User: My target is an HMA domain-containing protein: MAEQTRIIKIDGMTCGGCVASVHTATAGIDGLTTISIELADNQATVTFDDSLTSAEDIAAAIEDAGFDAIVVNS
My starting antibody Fv is: VH: EVQLVESGPALVKPTQTLTLTCSFSGFSLSTDGVGISWIRQPPGKALEWLALIVDQKYEPYITYSSSLKTRLTISKDTSKSQVVLTMTNMDPVDTATYYCARTRLLPGRQLPYFDLWGRGTLVTVSS VL: QPVLTQPPSASGTPGQRVTISCSGSSSNIGSYGVSWYQQVPGTAPKLLIYGNSDRPSGVPDRFSGSKSATSASLAISGLQSEDEADYYCAADIEGSPDLLVFGGGTKLTVL

The predicted pose of the binder on its target:
Amino acid sequence: MAEQTRIIKIDGMTCGGCVASVHTATAGIDGLTTISIELADNQATVTFDDSLTSAEDIAAAIEDAGFDAIVVNS
Amino acid sequence: EVQLVESGPALVKPTQTLTLTCSFSGFSLSTDGVGISWIRQPPGKALEWLALIVDQKYEPYITYSSSLKTRLTISKDTSKSQVVLTMTNMDPVDTATYYCARTRLLPGRQLPYFDLWGRGTLVTVSS
Amino acid sequence: QPVLTQPPSASGTPGQRVTISCSGSSSNIGSYGVSWYQQVPGTAPKLLIYGNSDRPSGVPDRFSGSKSATSASLAISGLQSEDEADYYCAADIEGSPDLLVFGGGTKLTVL
């Protein structure tokens, strides 16, 4: 198992309620260990077990919550 | 049955740390989209949101009012069905009724809302 | 400096329709919706409206909410003496990290 840290850019996050919505949307993802959201930078830093999930899976959950999400290449 | 009850001191001295406890029953913080907020209301004045805690699989999600965040700490004790708010360096302007409230967070772009409120507890900061 | 502006007071007679407004500090009020709370003096607030216009169970349908790009409104039809209370809107403010902000409140008097 390998723990990965990736950055996801999130467009459309304008307030604290938006941040709470992103946390709610990702809370059930197996393998996601931390998500740190910085509203001022329009991004989330995610740490996950790459055998269980991916940055793309996490970004898809954020898009299902109504935001645009792009995984930053590392 | 489903309720929240605030408890803590009615009177604190300036500079002291306030600790308030929200005891809840009839629901679980492990339910998706459920959190606890603290809201205060100075006598005769408007409501002010202070803090939110939402339980999550690994670490709770916590956020604070931007104007007060250096003075606030919120935590949970799931074994006791309690949420605790700590506010440091109390001042007479912090005199208010403090409420805890169940916060509903819906999927999508929807404003969180408070569907259940405790009765409130008045905290007076002596001058 | 996020502010939700409500008139400080409103009044009506029993049976009338009364509206209470809520507007942001810009031409756009909250993109994530508005909620409304009733507070009878001496009691805790009670949710009346969420998601702009949805009523929780137990709230009579004479309470209704609406929102435009510049304001939100709470309407109370068939006004009753027990509707005498303070009413608060809550909404997001663009650019604010806070969960939401409350309006200053409107004291409704039933004449």
Where do they meet?

Expert: The heavy chain (HC) covers the target's helix from Gly17 to Ala27, reaching Asp30, Thr33 and Phe67. The light chain (LC) sits around Thr14 to Gly16. Structures and binding effects here are all model predictions, not experimental findings. Numbering is sequential along each chain, and residues without an HC or LC label are the target's.

User: Is binding preserved, improved or reduced following HC R109P?

Expert: Preserved, by prediction. In CDR-H3, proline gives up arginine's hydrogen bond to the Gly66 backbone but still rests against Phe67, so that bond seems dispensable. The starting design remains the template, the best so far.

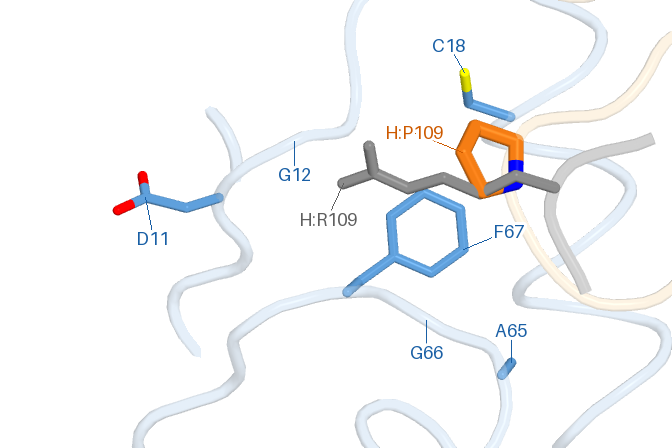
HC R109P near Gly66 and Phe67, with the old side chain gray, the new orange and target residues blue. Dashes in these pictures mark polar contacts in a single prediction; the text goes by what most predictions agree on, which may be fewer bonds.

User: What is your best estimate for HC L106Y + LC L99M?

Expert: It weakens binding, by this estimate. The leucines only graze the helix, HC Leu106 at Ser21 and LC Leu99 at Gly16, Gly17 and Ala20. The mutant cannot be placed reliably, so contacts offer no explanation. The template stays.

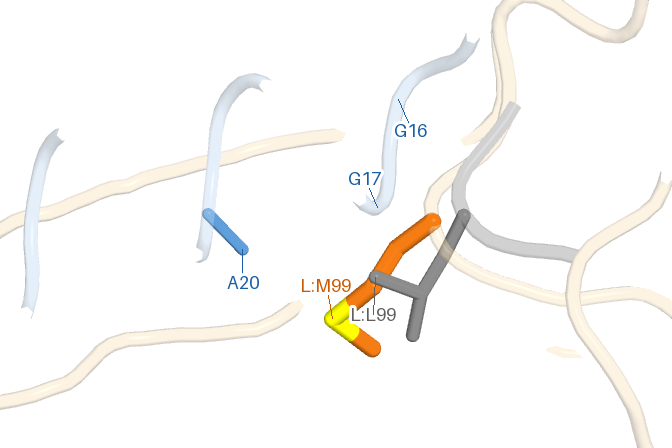
LC L99M near Gly16, Gly17 and Ala20.

User: HC G33H + HC Q56T: good idea or bad?

Expert: Good idea; predicted affinity rises. HC His33 in CDR-H1 hydrogen-bonds to Thr24, where glycine has no stable contact. HC Thr56 in CDR-H2 stays against Ala27 but loses glutamine's bond to the His23 backbone. HC Tyr58 takes up that bond, and HC Lys57 gains contacts with Ala27 and Gly28. Either mutation could be responsible, and both enter the template.

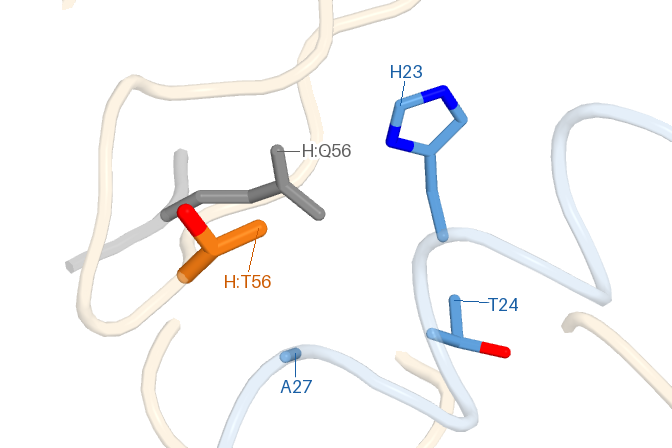
HC Q56T near His23, Thr24 and Ala27.

User: How does binding fare following HC L111G + LC P97E?

Expert: It is predicted to improve. HC position 111 has no lasting target contact either way, while LC Glu97 keeps proline's light touch on Gly16 and loses that on Leu39. The contacts do not explain the gain. Both mutations carry forward.

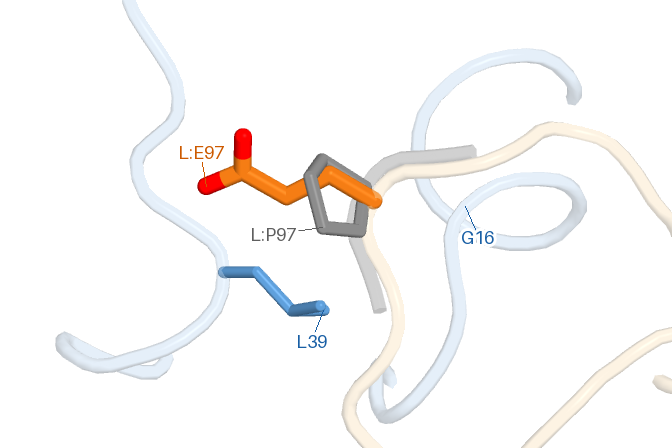
LC P97E with Gly16 and Leu39.

User: Would you estimate that HC Y58H + HC L106G strengthens, weakens or preserves binding?

Expert: Weakens, by this estimate. Histidine keeps tyrosine's packing against Leu32 and Thr33 and adds Ala27 and Ile35. However, CDR-H3 loses backbone hydrogen bonds from HC position 106 to Ser21 and from HC Gly108 to Ala65. Glycine may loosen that loop, though the two effects cannot be separated. Neither mutation is kept.

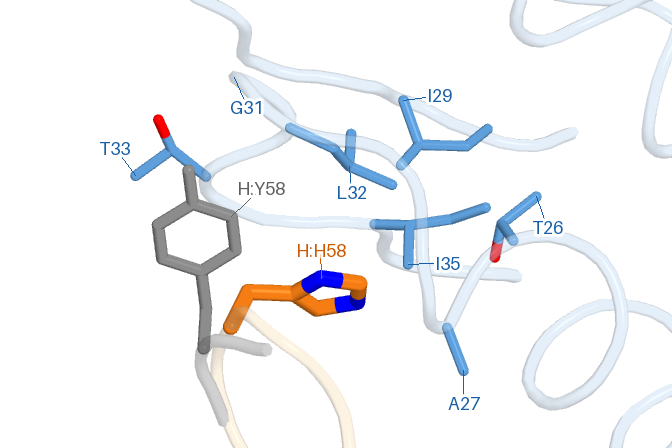
HC Y58H near Ala27, Leu32, Thr33 and Ile35.

User: Is HC D55R + HC K57A + HC Y58I a good or bad idea?

Expert: Bad idea; predicted binding drops sharply. Alanine loses HC Lys57's salt bridge to Asp30, backbone bond to Ala27 and packing against Gly28. Isoleucine retains Thr33 but not Leu32, and HC position 55 only brushes Ala27 either way. Losing a charge pair and an aromatic ring together plausibly undermines CDR-H2. The template stands.

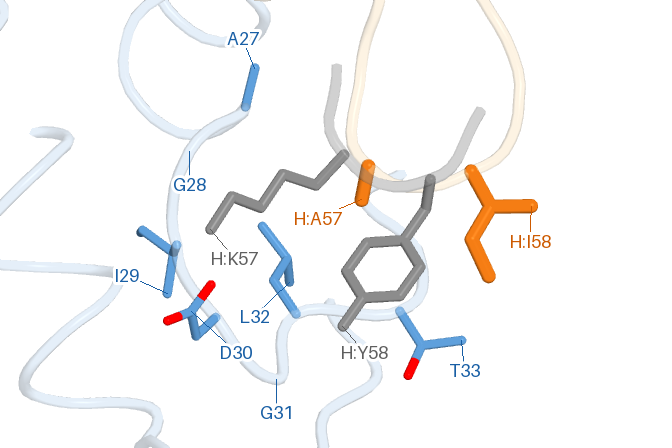
HC Y58I + HC K57A near Ala27, Asp30, Leu32 and Thr33.

User: Is binding preserved, improved or reduced following HC T103V + HC R109P + LC G95Y?

Expert: Improved, by prediction. LC Tyr95 in CDR-L3 keeps glycine's backbone bond with Thr14 and adds packing against it. HC Pro109 trades arginine's hydrogen bonds, now to Gly12 and Thr14, for packing against Gly66 and Phe67. HC position 103 stays off the target. Since proline alone is neutral in the first trial, the tyrosine is a plausible contributor, but nothing here isolates it. All three join the template.

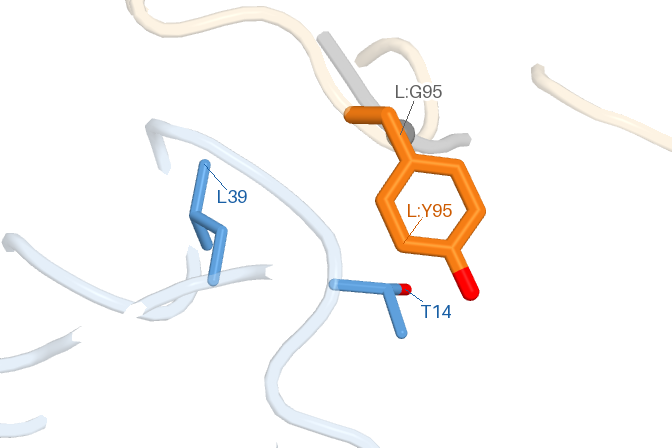
LC G95Y with Thr14 and Leu39.

User: Could you estimate the effect of HC V54L + HC Y58T + HC Y61I?

Expert: It greatly weakens binding, by this estimate. In the template, HC Val54 touches Thr24, and HC Tyr61 covers Val19, Ala20 and His23. HC Tyr58 hydrogen-bonds to His23 and Thr26 while lying against Leu32, Thr33 and Ile35. Removing both rings probably costs much of this, although the mutant has no trustworthy pose to inspect. It is set aside.

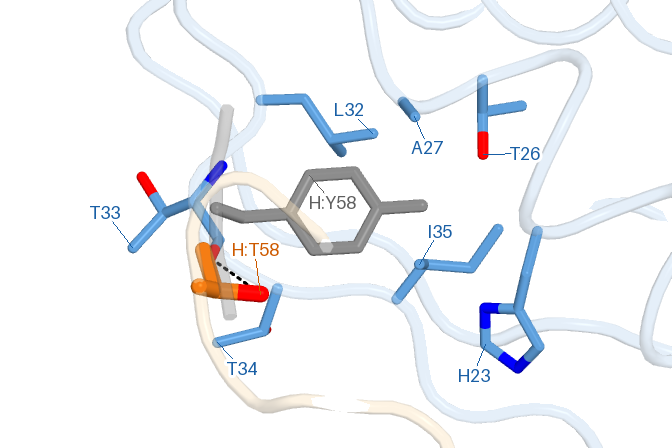
HC Y58T near His23, Thr26, Leu32 and Ile35.

User: HC T56H + HC Y58S: good or bad for binding?

Expert: Bad; predicted binding falls steeply. HC His56 reaches beyond threonine's Ala27 contact to His23, Thr26 and Leu32, hydrogen-bonding to Thr26. HC Ser58 keeps only Thr33 of tyrosine's partners. Apparently a short hydroxyl side chain cannot replace the ring, even with new contacts nearby. The template is unchanged.

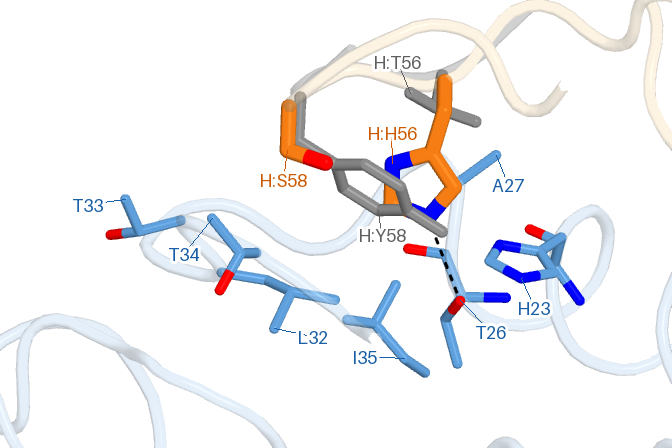
HC Y58S + HC T56H near His23, Thr26, Leu32 and Thr33.

User: What happens to binding following HC G108N + HC P112N + LC D98S?

Expert: It is reduced in the prediction. HC Asn108 loses glycine's backbone bond to Ala65, and HC Asn112 only skims Gly17, where proline sits snugly. LC position 98 remains marginal. HC Pro107 gains Ala65 and Gly66 while HC Leu106 loses its helix packing, suggesting that CDR-H3 shifts. None is kept.

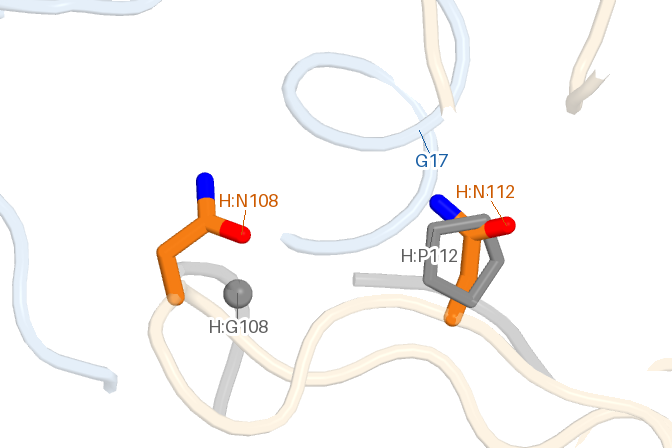
HC G108N + HC P112N near Gly17, with the old binder laid onto the new pose.

User: Does LC S96R + LC D98E strengthen, weaken or preserve binding?

Expert: Preserves it, by this estimate. LC position 96 bonds to Gly16 through its backbone, which arginine also supplies, and either acid at LC position 98 just grazes Gly16 and Gly17. The template stays.

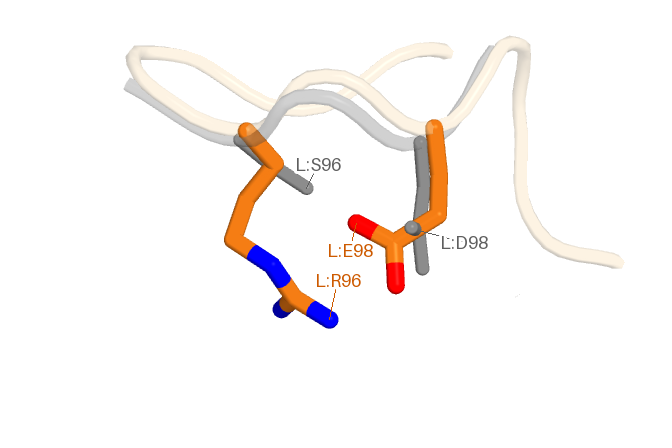
LC S96R + LC D98E, with no target residue close enough to draw.

User: HC G108R + LC D92N: good idea or bad?

Expert: Bad idea; modelled binding drops. Arginine keeps the Ala65 bond, adds hydrogen bonds to the Gly12 and Gly66 backbones, and lies against Gly66 and Phe67, while HC Pro109 loses Gly66. LC Asn92 still touches Cys15 but lacks aspartate's bond to the Gly17 backbone. A carboxylate may suit the start of this helix better, though either mutation could be at fault. Both are dropped.

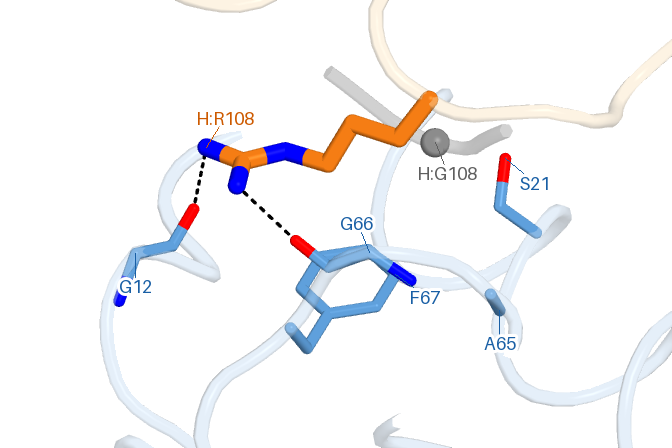
HC G108R near Gly12, Ala65, Gly66 and Phe67.

User: Is binding preserved, improved or reduced following LC Y95S + LC L99S?

Expert: Greatly reduced, by prediction. LC Ser95 keeps the backbone bond to Thr14 without tyrosine's packing, and LC Ser99 loses leucine's faint contact with Gly17 and Ala20. HC Leu105 and HC Leu106 also lose helix contacts, so the larger LC side chains may help support CDR-H3. The template stands.

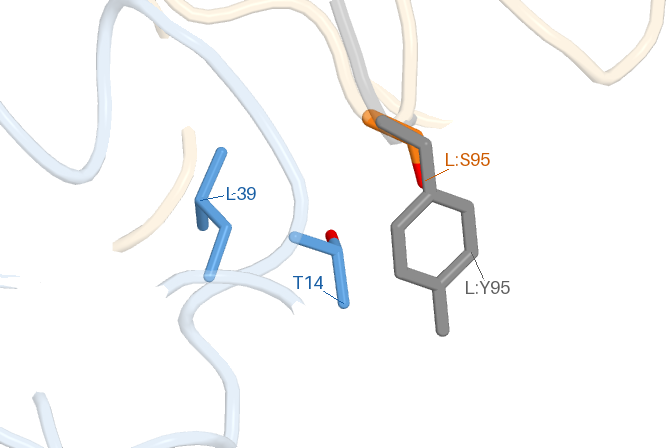
LC Y95S with Thr14 and Leu39.

User: And your best estimate for HC L105P?

Expert: It strengthens binding, by this estimate. Leucine touches Ala20 and Thr24 and makes a backbone hydrogen bond to Ser21; proline nestles against Ser21 and Thr24 without that bond. Elsewhere, HC Pro109 gains Gly12 and LC Tyr32 bonds to the Thr14 backbone, while HC Val54 and HC Leu106 lose helix contacts. Proline's rigidity may favor the loop's bound shape. It enters the template.

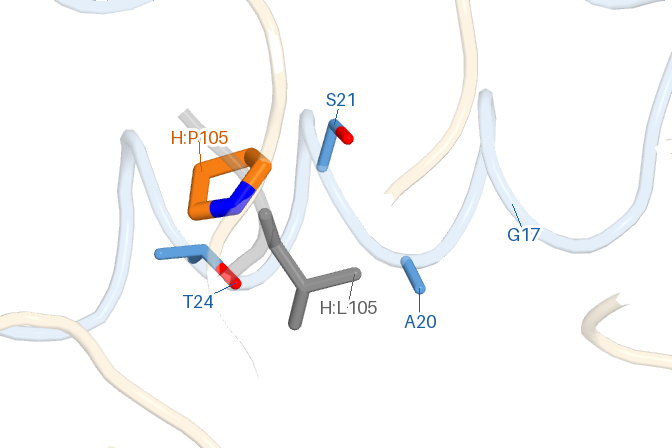
HC L105P near Ala20, Ser21 and Thr24.

User: HC P112S + LC S31K: good idea or bad?

Expert: Neither, really; predicted binding holds steady. HC Ser112 replaces proline's packing against Gly17 with a hydrogen bond to its backbone, perhaps an even trade. LC position 31 has no consistent contact either way. Neither is adopted.

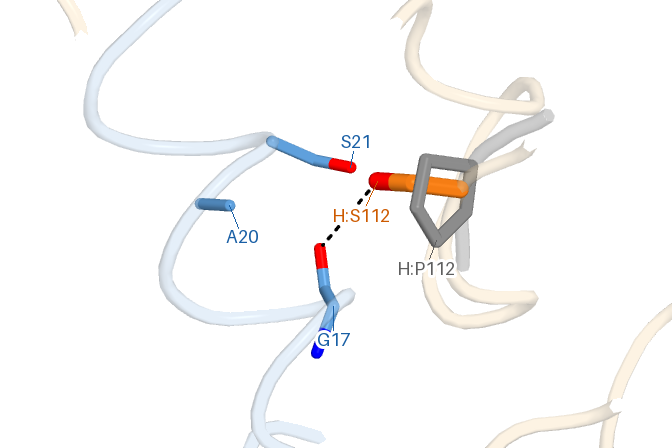
HC P112S near Gly17, Ala20 and Ser21.

User: Which design is best overall?

Expert: The current template: VH: EVQLVESGPALVKPTQTLTLTCSFSGFSLSTDHVGISWIRQPPGKALEWLALIVDTKYEPYITYSSSLKTRLTISKDTSKSQVVLTMTNMDPVDTATYYCARVRPLPGPQGPYFDLWGRGTLVTVSS VL: QPVLTQPPSASGTPGQRVTISCSGSSSNIGSYGVSWYQQVPGTAPKLLIYGNSDRPSGVPDRFSGSKSATSASLAISGLQSEDEADYYCAADIEYSEDLLVFGGGTKLTVL
It carries HC G33H + Q56T + T103V + L105P + R109P + L111G and LC G95Y + P97E. Its predicted binding is far better than the starting design's, and its interface is modelled with confidence.

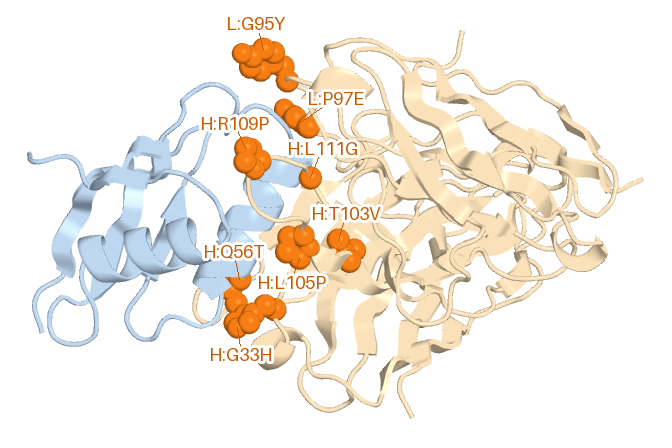
The final complex, with the target pale blue, the binder pale orange and side chains that differ from the start as orange spheres.

User: What does this target want from a binder?

Expert: The predictions favor tyrosines at HC 58 and 61 against the helix and neighboring strand, and a positive HC Lys57 facing Asp30. In CDR-H3, they favor proline at HC 105 against Ser21 and Thr24, with HC Gly108 at Ala65 and HC Pro109 on Phe67. Around Thr14 to Gly17, they favor aromatic LC Tyr95 and acidic LC Asp92, alongside the untested LC Tyr32. LC 96 and HC 109 tolerate some variation.

They argue against stripping CDR-H2 of its rings and lysine, enlarging HC Gly108, replacing HC Leu106, or shrinking LC 95 and 99 together. These warnings all come from combined mutations, so the blame on any single position remains uncertain.